# Supplementary Note: Heavy- and light-chain edits in an antibody Fv against SaoT

The target is the thioredoxin-like (seleno)protein SaoT from *Mobilibacterium timonense*.

Target, numbered sequentially: MKHPSIEFITACACCVTYAEMVKEMAGDFPEVETRVYVAGEDMDYIPKYGAVTESTMIINESEVVKEFSKSGIREAFRHAIETA

Starting binder, an antibody Fv (H:, heavy chain; L:, light chain; each numbered sequentially): VH: EVQLVESGGGLVRPGRSLRLSCTVSGFSLRFTGMSWVRQAPGKGLEWISFIATKSNGGTKEYAASVKGRFTISRDDSKNIAYLQMNSLKTEDTAVYYCTRTRQLISGINRTYLMDVWGQGTTVTVSS VL: DIQMTQSPSSLSASVGDRVTITCRTSQDISKYLAWYQQKPGKAPKLLIFDASTLHTGVPSRFSGSGSGTVFTLTISSLQPEDFAAYYCQQYNSFPWTFGQGTRLEIK

Backbone model:
Amino acid sequence: MKHPSIEFITACACCVTYAEMVKEMAGDFPEVETRVYVAGEDMDYIPKYGAVTESTMIINESEVVKEFSKSGIREAFRHAIETA
Amino acid sequence: EVQLVESGGGLVRPGRSLRLSCTVSGFSLRFTGMSWVRQAPGKGLEWISFIATKSNGGTKEYAASVKGRFTISRDDSKNIAYLQMNSLKTEDTAVYYCTRTRQLISGINRTYLMDVWGQGTTVTVSS
Amino acid sequence: DIQMTQSPSSLSASVGDRVTITCRTSQDISKYLAWYQQKPGKAPKLLIFDASTLHTGVPSRFSGSGSGTVFTLTISSLQPEDFAAYYCQQYNSFPWTFGQGTRLEIK
Repeated sequence: MKHPSIEFITACACCVTYAEMVKEMAGDFPEVETRVYVAGEDMDYIPKYGAVTESTMIINESEVVKEFSKSGIREAFRHAIETA
Repeated sequence: EVQLVESGGGLVRPGRSLRLSCTVSGFSLRFTGMSWVRQAPGKGLEWISFIATKSNGGTKEYAASVKGRFTISRDDSKNIAYLQMNSLKTEDTAVYYCTRTRQLISGINRTYLMDVWGQGTTVTVSS
Repeated sequence: DIQMTQSPSSLSASVGDRVTITCRTSQDISKYLAWYQQKPGKAPKLLIFDASTLHTGVPSRFSGSGSGTVFTLTISSLQPEDFAAYYCQQYNSFPWTFGQGTRLEIK
């Protein structure tokens, strides 16, 4: 079975708050492998996902989310578990 | 458990309208696309509509047989997708399925899969 | 629109047989093809996507191959529960289209 995963690529300063919410939420969902990237500093996501022009959350290396809220991020973690 | 339940089917006369609902549970609708697929009695499957997530632009697509008459929509806060069917014809008689349509993106690949289906609701258009 | 033609339209086979169903497309669809199984009175069930990738929970006796315009679904050792209709479907371009279906009867 695949481990559920959440990856968040921070493409602008305005989304730093959402990146922090993802990090905090990872504590509530320890079964979810969580990684936060900063575009321009951490390039490891590019072979997998290509370059990004806006902040992007990726669920289970597949579903893409570009609108964020605290409740939406929590739902994304639950979705990762359901669809892993 | 993941579940989709269609409702709103029935018997109607040609030219009338129906609205189908697809209520999802066990997952949040906002993260996936949705499609409607129909099957006329004794016939094969026909894809008729798709709606993308808001993150993917909320785009809507239709088969030529229904374009201009049917409208797909979604209410993510309620976990319900809809199919508004106007100007119904006898050839619209079918079982209508809603199906979770996930978009899997890995690199440049674009995979769409209809991985969970409802049991269908029957629409009969007859004079 | 991309036309999808399945062959055969129906067939009978015995438990244990190897069965192959072919889907031909009117245009190159790369690998963007799925196979579905539908039992009488039930909703379709996804078997294979991207031509050859087994969906989670699908028995390994099912396999898919092909790319471009010719695709096959193979059942390596037919079981009684495999009595069903089988459909190919392309998602290379809108409108998405299904083949006309193949009805598999078990002798």

Every structure and every binding outcome in this note is computed; none has been measured.

## CDR-H1 and CDR-H2

Round 1 is H:F31D/T32D/S55R, two edits in CDR-H1 and one in CDR-H2. Relative to the starting design, the triple edit is predicted to make the interaction with the target much weaker, so the start remains the incumbent. There, H:Phe31 packs against the target's Ile59, Val65, Glu75, Ala76 and His79, H:Thr32 only grazes His79, and H:Ser55 packs on Val65 and hydrogen-bonds to the backbone of Lys66. The variant's modelled complex is too uncertain for its new contacts to be read. A likely factor is the exchange of a large aromatic side chain for a negative charge near the target's Glu75, though the three edits cannot be separated.

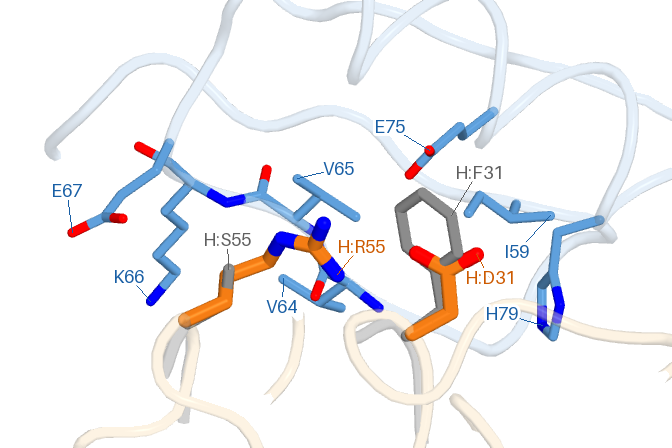
Close-up of H:F31D and H:S55R laid onto the earlier design's pose, with old side chains in gray, new ones in orange, and the target's Ile59, Val64, Val65, Lys66, Glu67, Glu75 and His79 in blue. Each close-up shows one of several predicted models, with close polar atoms joined by dashes; some don't hold up in repeat predictions, and the text doesn't count them.

Round 2 is H:S28F, in CDR-H1. The interaction between the target and this variant is predicted to benefit, and H:Phe28 is carried forward. H:Ser28 hydrogen-bonds to the target's Glu75; H:Phe28 gives that up and packs on Glu75 and Arg78 instead. H:Ser55 also gains packing on Lys66. The larger side chain probably offers more contact surface than the small polar one.

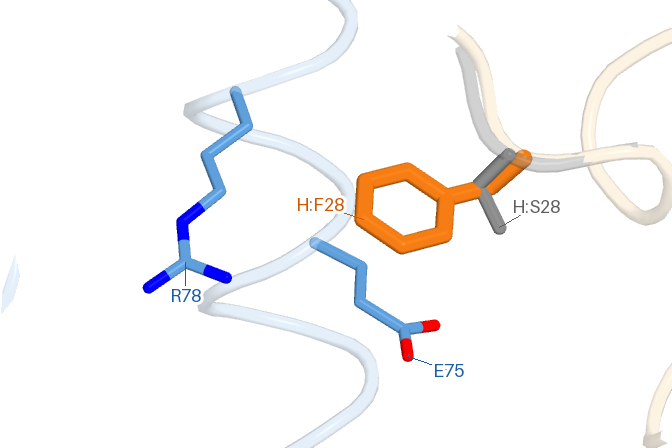
Close-up of H:S28F with the target's Glu75 and Arg78.

## CDR-H3 and the start of CDR-H1

Round 3 is H:I105F, in CDR-H3. Annotation for the binder: the edit is predicted to make it bind the target better, and H:Phe105 joins the incumbent. Before and after, the residue's one listed contact is a hydrogen bond between its backbone and that of the target's Ser62. The contacts therefore do not explain the gain.

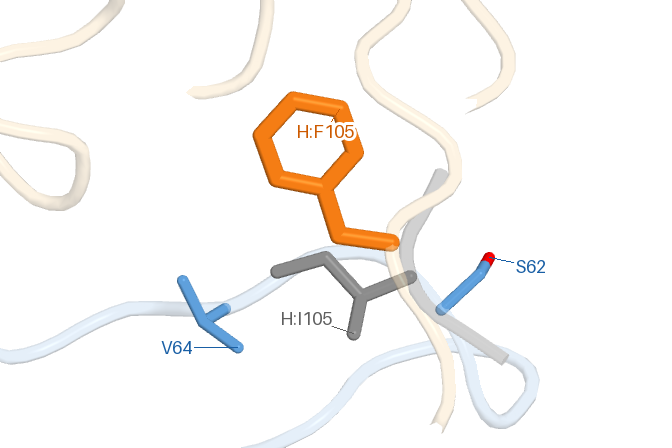
Close-up of H:I105F with the target's Ser62 and Val64.

Round 4 is H:F31L/R102G/G107R, one edit in CDR-H1 and two in CDR-H3. Relative to the incumbent, the combination is predicted to make the interaction much weaker, and it is dropped. The incumbent's H:Phe31 packs on the target's Ile59, Val65, Glu75, Ala76 and His79; H:Arg102 forms a salt bridge with Glu63 and packs on Thr83; H:Gly107 shares a backbone-to-backbone hydrogen bond with Lys48. No reliable arrangement emerges for the variant. Losing the positive charge that pairs with Glu63 plausibly contributes, but no single edit can be blamed.

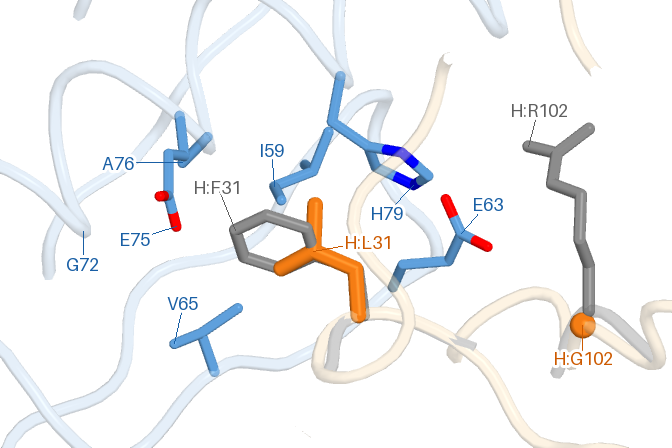
Close-up of H:F31L and H:R102G laid onto the earlier design's pose, with the target's Ile59, Glu63, Val65, Gly72, Glu75, Ala76 and His79.

Round 5 is H:F27Y/L104K/I108L, one edit at the start of CDR-H1 and two in CDR-H3. The interaction between the target and this variant is predicted to benefit, and all three edits are carried forward. H:Tyr27 makes only slight contact with the target's His79 and Glu82, much as H:Phe27 does with Glu82. H:Leu104 packs on Ser62 and Glu63, whereas H:Lys104 just brushes Ser62. H:Ile108 has no steady contact, but H:Leu108 packs on Tyr49. Nearby, H:Gln103 gains a hydrogen bond to the backbone of Ser62, and H:Phe105 trades its backbone hydrogen bond for packing on Tyr49 and Ser62. The added nonpolar contact at Tyr49 may help, but this round does not isolate it.

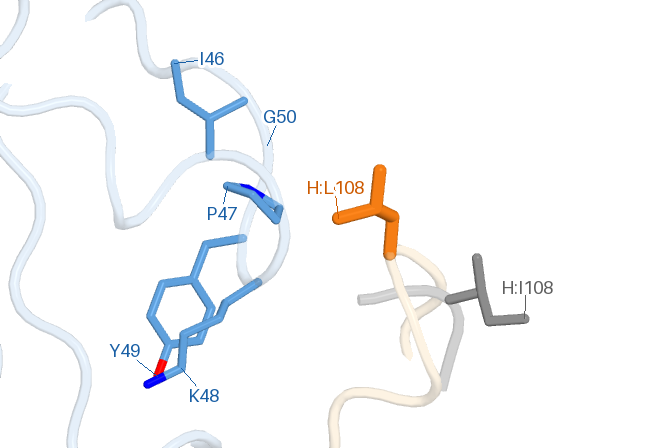
Close-up of H:I108L with the target's Ile46, Pro47, Lys48, Tyr49 and Gly50.

Round 6 is H:Q103E, in CDR-H3. Annotation for the binder: the edit is predicted to make it bind the target worse, so H:Gln103 stays. The glutamine side chain hydrogen-bonds to the backbone of the target's Ser62; the glutamate loses that bond and packs on Val64. A negative charge is probably unwelcome close to the target's own Glu63.

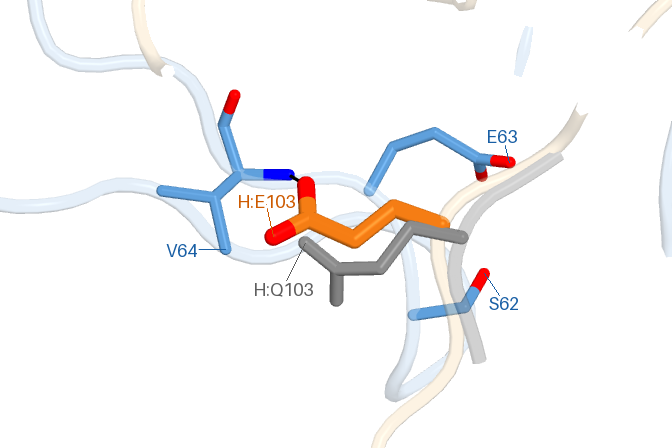
Close-up of H:Q103E with the target's Ser62, Glu63 and Val64.

## CDR-H1, CDR-L1 and the edge of CDR-H2

Round 7 is H:T32V, in CDR-H1. Relative to the incumbent, the edit is predicted to make the interaction neither stronger nor weaker, and it is not adopted. Threonine and valine alike make only passing contact with the target's Glu63 and His79. H:Arg102 loses its hydrogen bond to Thr83 and its packing there, with no predicted penalty. The two side chains are close in size, which may be why little changes.

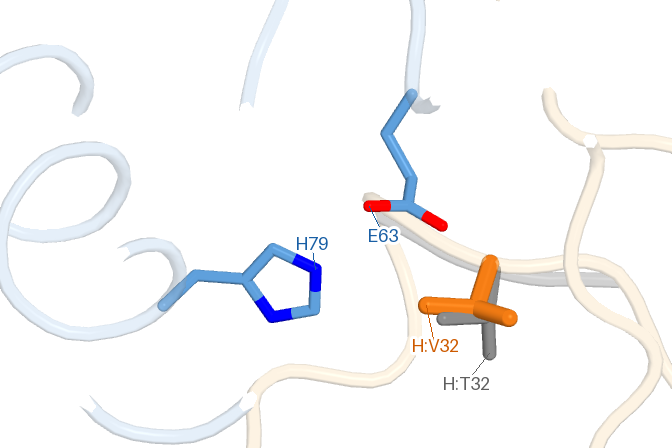
Close-up of H:T32V with the target's Glu63 and His79.

Round 8 is L:S30Y, in CDR-L1. The interaction between the target and this variant is predicted to be unaffected, and the incumbent stands. Neither L:Ser30 nor L:Tyr30 has a steady contact with the target, so even a large aromatic side chain has nothing to act on here.

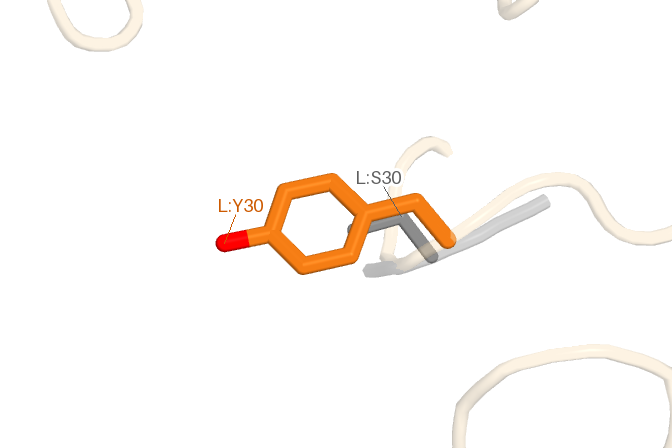
Close-up of L:S30Y, with no target residue near enough to be drawn.

Round 9 is H:G58E, in CDR-H2. Annotation for the binder: the edit is predicted to make it bind the target no differently, and H:Gly58 is kept. Neither glycine nor glutamate holds a steady contact with the target, which fits the flat result despite the added charge.

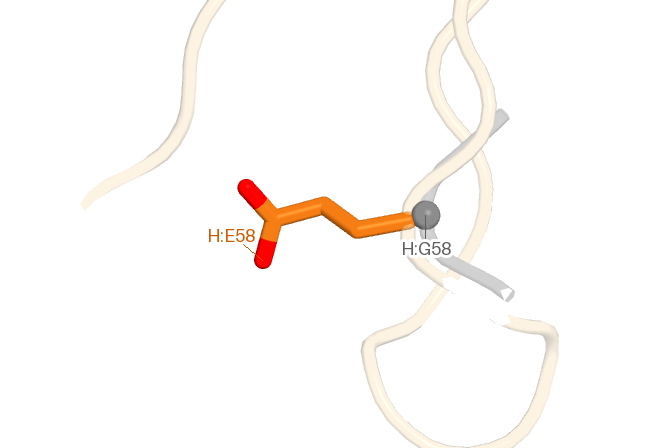
Close-up of H:G58E, with no target residue near enough to be drawn.

Round 10 is H:T32V/Q103E/N109I, one edit in CDR-H1 and two in CDR-H3. Relative to the incumbent, the combination is predicted to make the interaction weaker, and it is not kept. H:Val32 still only skims the target's Glu63 and His79. H:Glu103 contacts Ser62 through a hydrogen bond from its own backbone, in place of the glutamine side chain's bond. Position 109 has no steady contact before or after, and H:Arg102 loses its hydrogen bond to Thr83. Since H:T32V alone is predicted neutral and H:Q103E alone harmful, the added negative charge is the likelier cause, although H:N109I is never tested by itself.

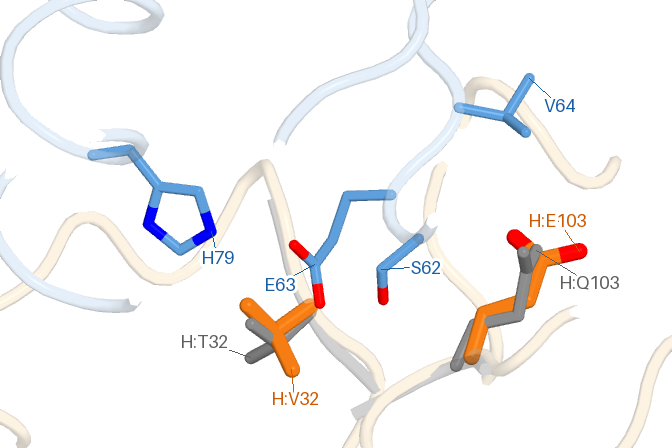
Close-up of H:Q103E and H:T32V with the target's Ser62, Glu63, Val64 and His79.

## CDR-H1 to CDR-H3 in combination

Round 11 is H:F31L/Q103Y/L108V, one edit in CDR-H1 and two in CDR-H3. The interaction between the target and this variant is predicted to suffer badly, and the incumbent stays. What is at stake is H:Phe31's broad packing on the target's Ile59, Val65, Glu75, Ala76 and His79, H:Gln103's hydrogen bond to the backbone of Ser62, and H:Leu108's packing on Tyr49. The model gives no dependable placement for the replacements. Leucine at position 31 is nonpolar but smaller and not aromatic, which may matter; the other two edits could matter as well.

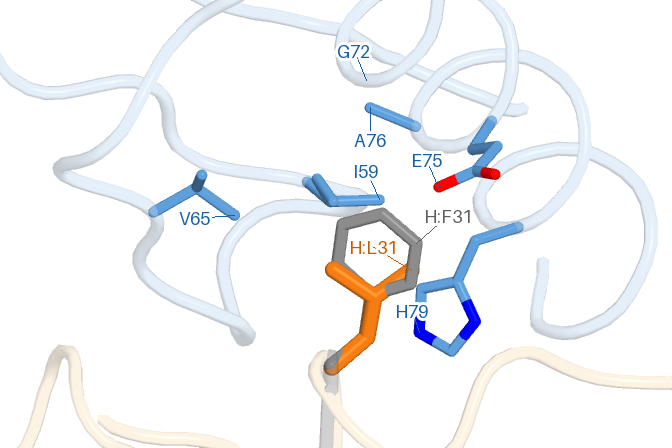
Close-up of H:F31L laid onto the earlier design's pose, with the target's Ile59, Val65, Gly72, Glu75, Ala76 and His79.

Round 12 is H:Y27Q/F28L/R100Y, two edits in CDR-H1 and one in CDR-H3. Annotation for the binder: the combination is predicted to make it bind the target much worse, and it is set aside. H:Gln27 packs on the target's Thr83, and H:Leu28 still packs on Glu75 as phenylalanine does. H:Tyr100, however, has no steady contact, where H:Arg100 forms a salt bridge with Glu82. Also gone are H:Val2's packing on Glu82, H:Arg30's hydrogen bond to the backbone of Gly72 and H:Arg102's to Thr83. Removing a positive charge that pairs with Glu82 is a reasonable partial explanation.

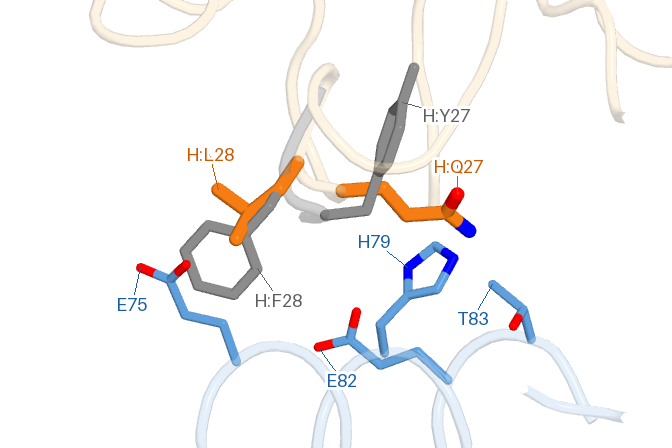
Close-up of H:Y27Q and H:F28L with the target's Glu75, His79, Glu82 and Thr83.

Round 13 is H:S55N/R102K/L108M, one edit in CDR-H2 and two in CDR-H3. Relative to the incumbent, the combination is predicted to make the interaction much weaker, and it goes no further. H:Asn55 hydrogen-bonds to the backbone of the target's Val64 and Lys66 but loses the serine's bond to Glu67. H:Lys102 only lightly touches Ser62, Glu63 and Thr83, without the arginine's salt bridge to Glu63. H:Met108 packs on Gly50 rather than Tyr49. H:Lys54 gains a salt bridge with Glu67, while H:Arg100 loses its own with Glu82. The lost charge pairing at Glu63 and Glu82 probably outweighs the gain, though the edits' shares remain unknown.

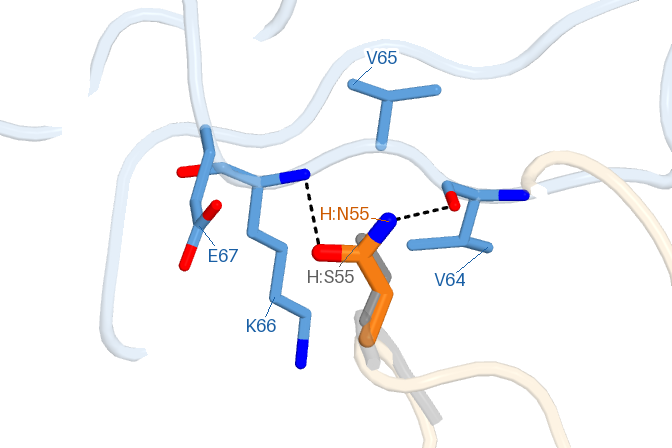
Close-up of H:S55N with the target's Val64, Val65, Lys66 and Glu67.

## CDR-H3 and its CDR-H2 neighbour

Round 14 is H:F105I, in CDR-H3. The interaction between the target and this variant is predicted to suffer, and H:Phe105 is retained. The phenylalanine packs on the target's Tyr49, Glu61, Ser62 and Val64. The isoleucine packs on Tyr49, Ile58, Ser62 and Val64 and adds a backbone-to-backbone hydrogen bond with Glu61. H:Lys54 gains a salt bridge with Glu67, but H:Ser55 loses its hydrogen bond to that residue and its packing on Val65 and Lys66. The loss of the aromatic ring may be what costs most, since isoleucine keeps much of the local packing.

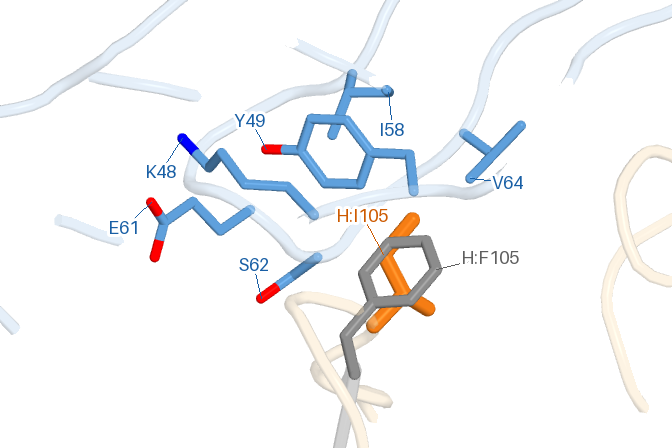
Close-up of H:F105I with the target's Lys48, Tyr49, Ile58, Glu61, Ser62 and Val64.

Round 15 is H:Q103E/F105I/G107Y, all in CDR-H3. Annotation for the binder: the combination is predicted to make it bind the target much worse, and it is rejected. H:Glu103 merely grazes the target's Ser62 and Glu63, H:Ile105 keeps only a light touch on Ser62, and H:Tyr107 adds little at Pro47 and Lys48. H:Leu108 also loses its packing on Tyr49. The first two edits are each predicted harmful alone, so their costs may add up; the part played by H:G107Y is unclear.

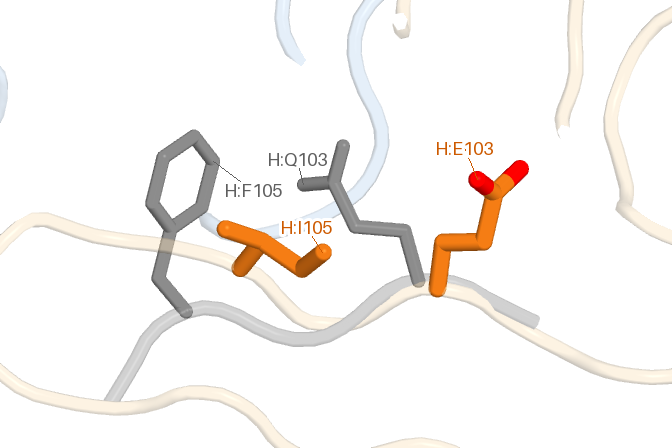
Close-up of H:F105I and H:Q103E, the old binder laid onto the new pose, with no target residue near enough to be drawn.

Round 16 is H:S55T, in CDR-H2. Relative to the incumbent, the edit is predicted to make the interaction weaker, and H:Ser55 stays. The serine hydrogen-bonds to the target's Glu67 and to the backbone of Lys66 while packing on Val65 and Lys66. The threonine packs on Val64, Val65 and Lys66 but makes neither hydrogen bond, and H:Lys54 no longer packs on Glu67. Threonine's extra bulk is a plausible cause.

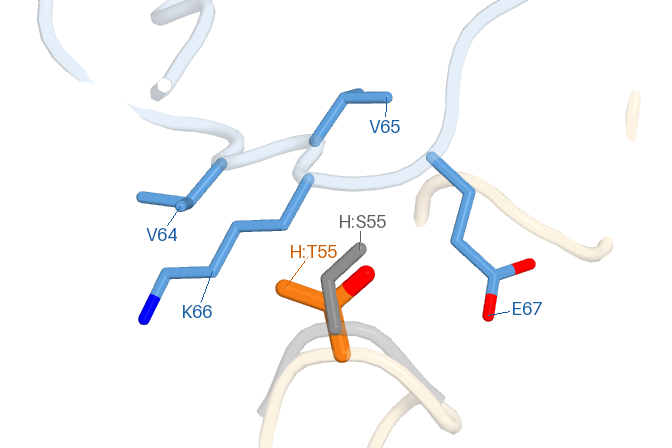
Close-up of H:S55T with the target's Val64, Val65, Lys66 and Glu67.

Round 17 is H:L108S, in CDR-H3. The interaction between the target and this variant is predicted to suffer, and H:Leu108 remains. The leucine packs on the target's Tyr49; the serine has no steady contact. H:Gln103 also loses its hydrogen bond to the backbone of Ser62, and H:Ser55 its bond to Glu67. A small polar side chain probably cannot replace the nonpolar surface against Tyr49.

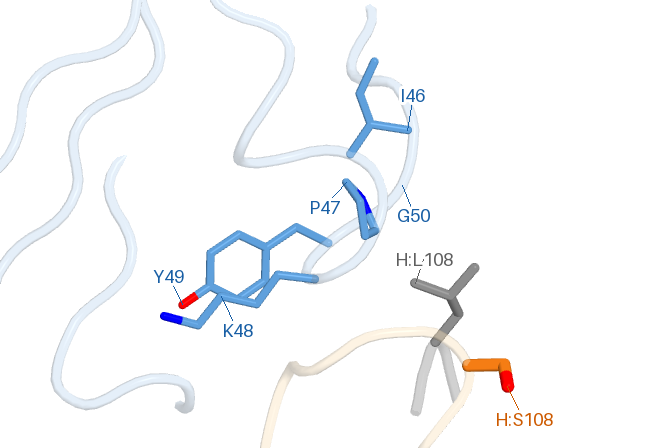
Close-up of H:L108S with the target's Ile46, Pro47, Lys48, Tyr49 and Gly50.

Round 18 is H:L108G, at the same CDR-H3 position. Annotation for the binder: the edit is predicted to make it bind the target worse, and the incumbent is unchanged. Glycine, with no side chain to offer, leaves the target's Tyr49 without its packing partner, and H:Arg102 loses its hydrogen bond to Thr83. The missing nonpolar side chain is again the likely reason.

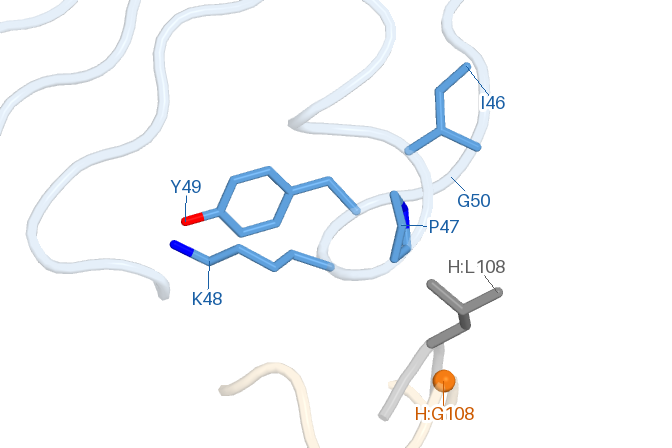
Close-up of H:L108G with the target's Ile46, Pro47, Lys48, Tyr49 and Gly50.

## The final complex

The best design is the one standing after round 5, carrying H:S28F, H:I105F and H:F27Y/L104K/I108L. It is predicted to bind far better than the start, with moderate confidence in the modelled interface.

Final binder: VH: EVQLVESGGGLVRPGRSLRLSCTVSGYFLRFTGMSWVRQAPGKGLEWISFIATKSNGGTKEYAASVKGRFTISRDDSKNIAYLQMNSLKTEDTAVYYCTRTRQKFSGLNRTYLMDVWGQGTTVTVSS VL: DIQMTQSPSSLSASVGDRVTITCRTSQDISKYLAWYQQKPGKAPKLLIFDASTLHTGVPSRFSGSGSGTVFTLTISSLQPEDFAAYYCQQYNSFPWTFGQGTRLEIK

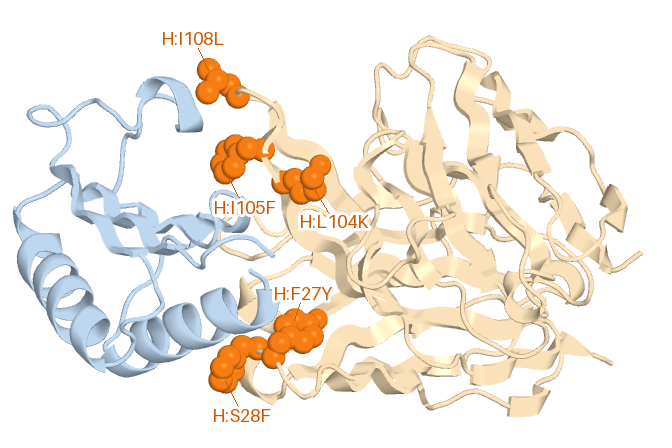
The whole final complex, target in pale blue and binder in pale orange, with the side chains that differ from the start as orange spheres.

## What this target wants from a binder

The predictions favor a heavy-chain interface that sets aromatic and nonpolar side chains among positive charges. In CDR-H1, they favor phenylalanine at position 28, beside the target's Glu75. Phenylalanine at 31 has the broadest packing, and every variant without it fares far worse, but always alongside other edits.

In CDR-H3, phenylalanine at 105 is the best-supported choice: gaining it helps and reverting it hurts. Leucine at 108 suits Tyr49, and serine or glycine there is predicted to weaken binding. Position 103 favors neutral glutamine over glutamate. Arginines at 100 and 102 pair with the target's Glu82 and Glu63; replacing them coincides with large predicted losses, though never in isolation.

In CDR-H2, position 55 favors small, hydrogen-bonding serine. Threonine alone is predicted to be worse, and arginine and asparagine appear only in combinations that fail.

The main things to avoid are added negative charge close to the target's Glu63 or Glu75, extra bulk at H:55, and loss of the nonpolar side chain at H:108. Edits at H:58 and L:30, which lie out of reach of the target, are predicted to change little, as is valine at H:32.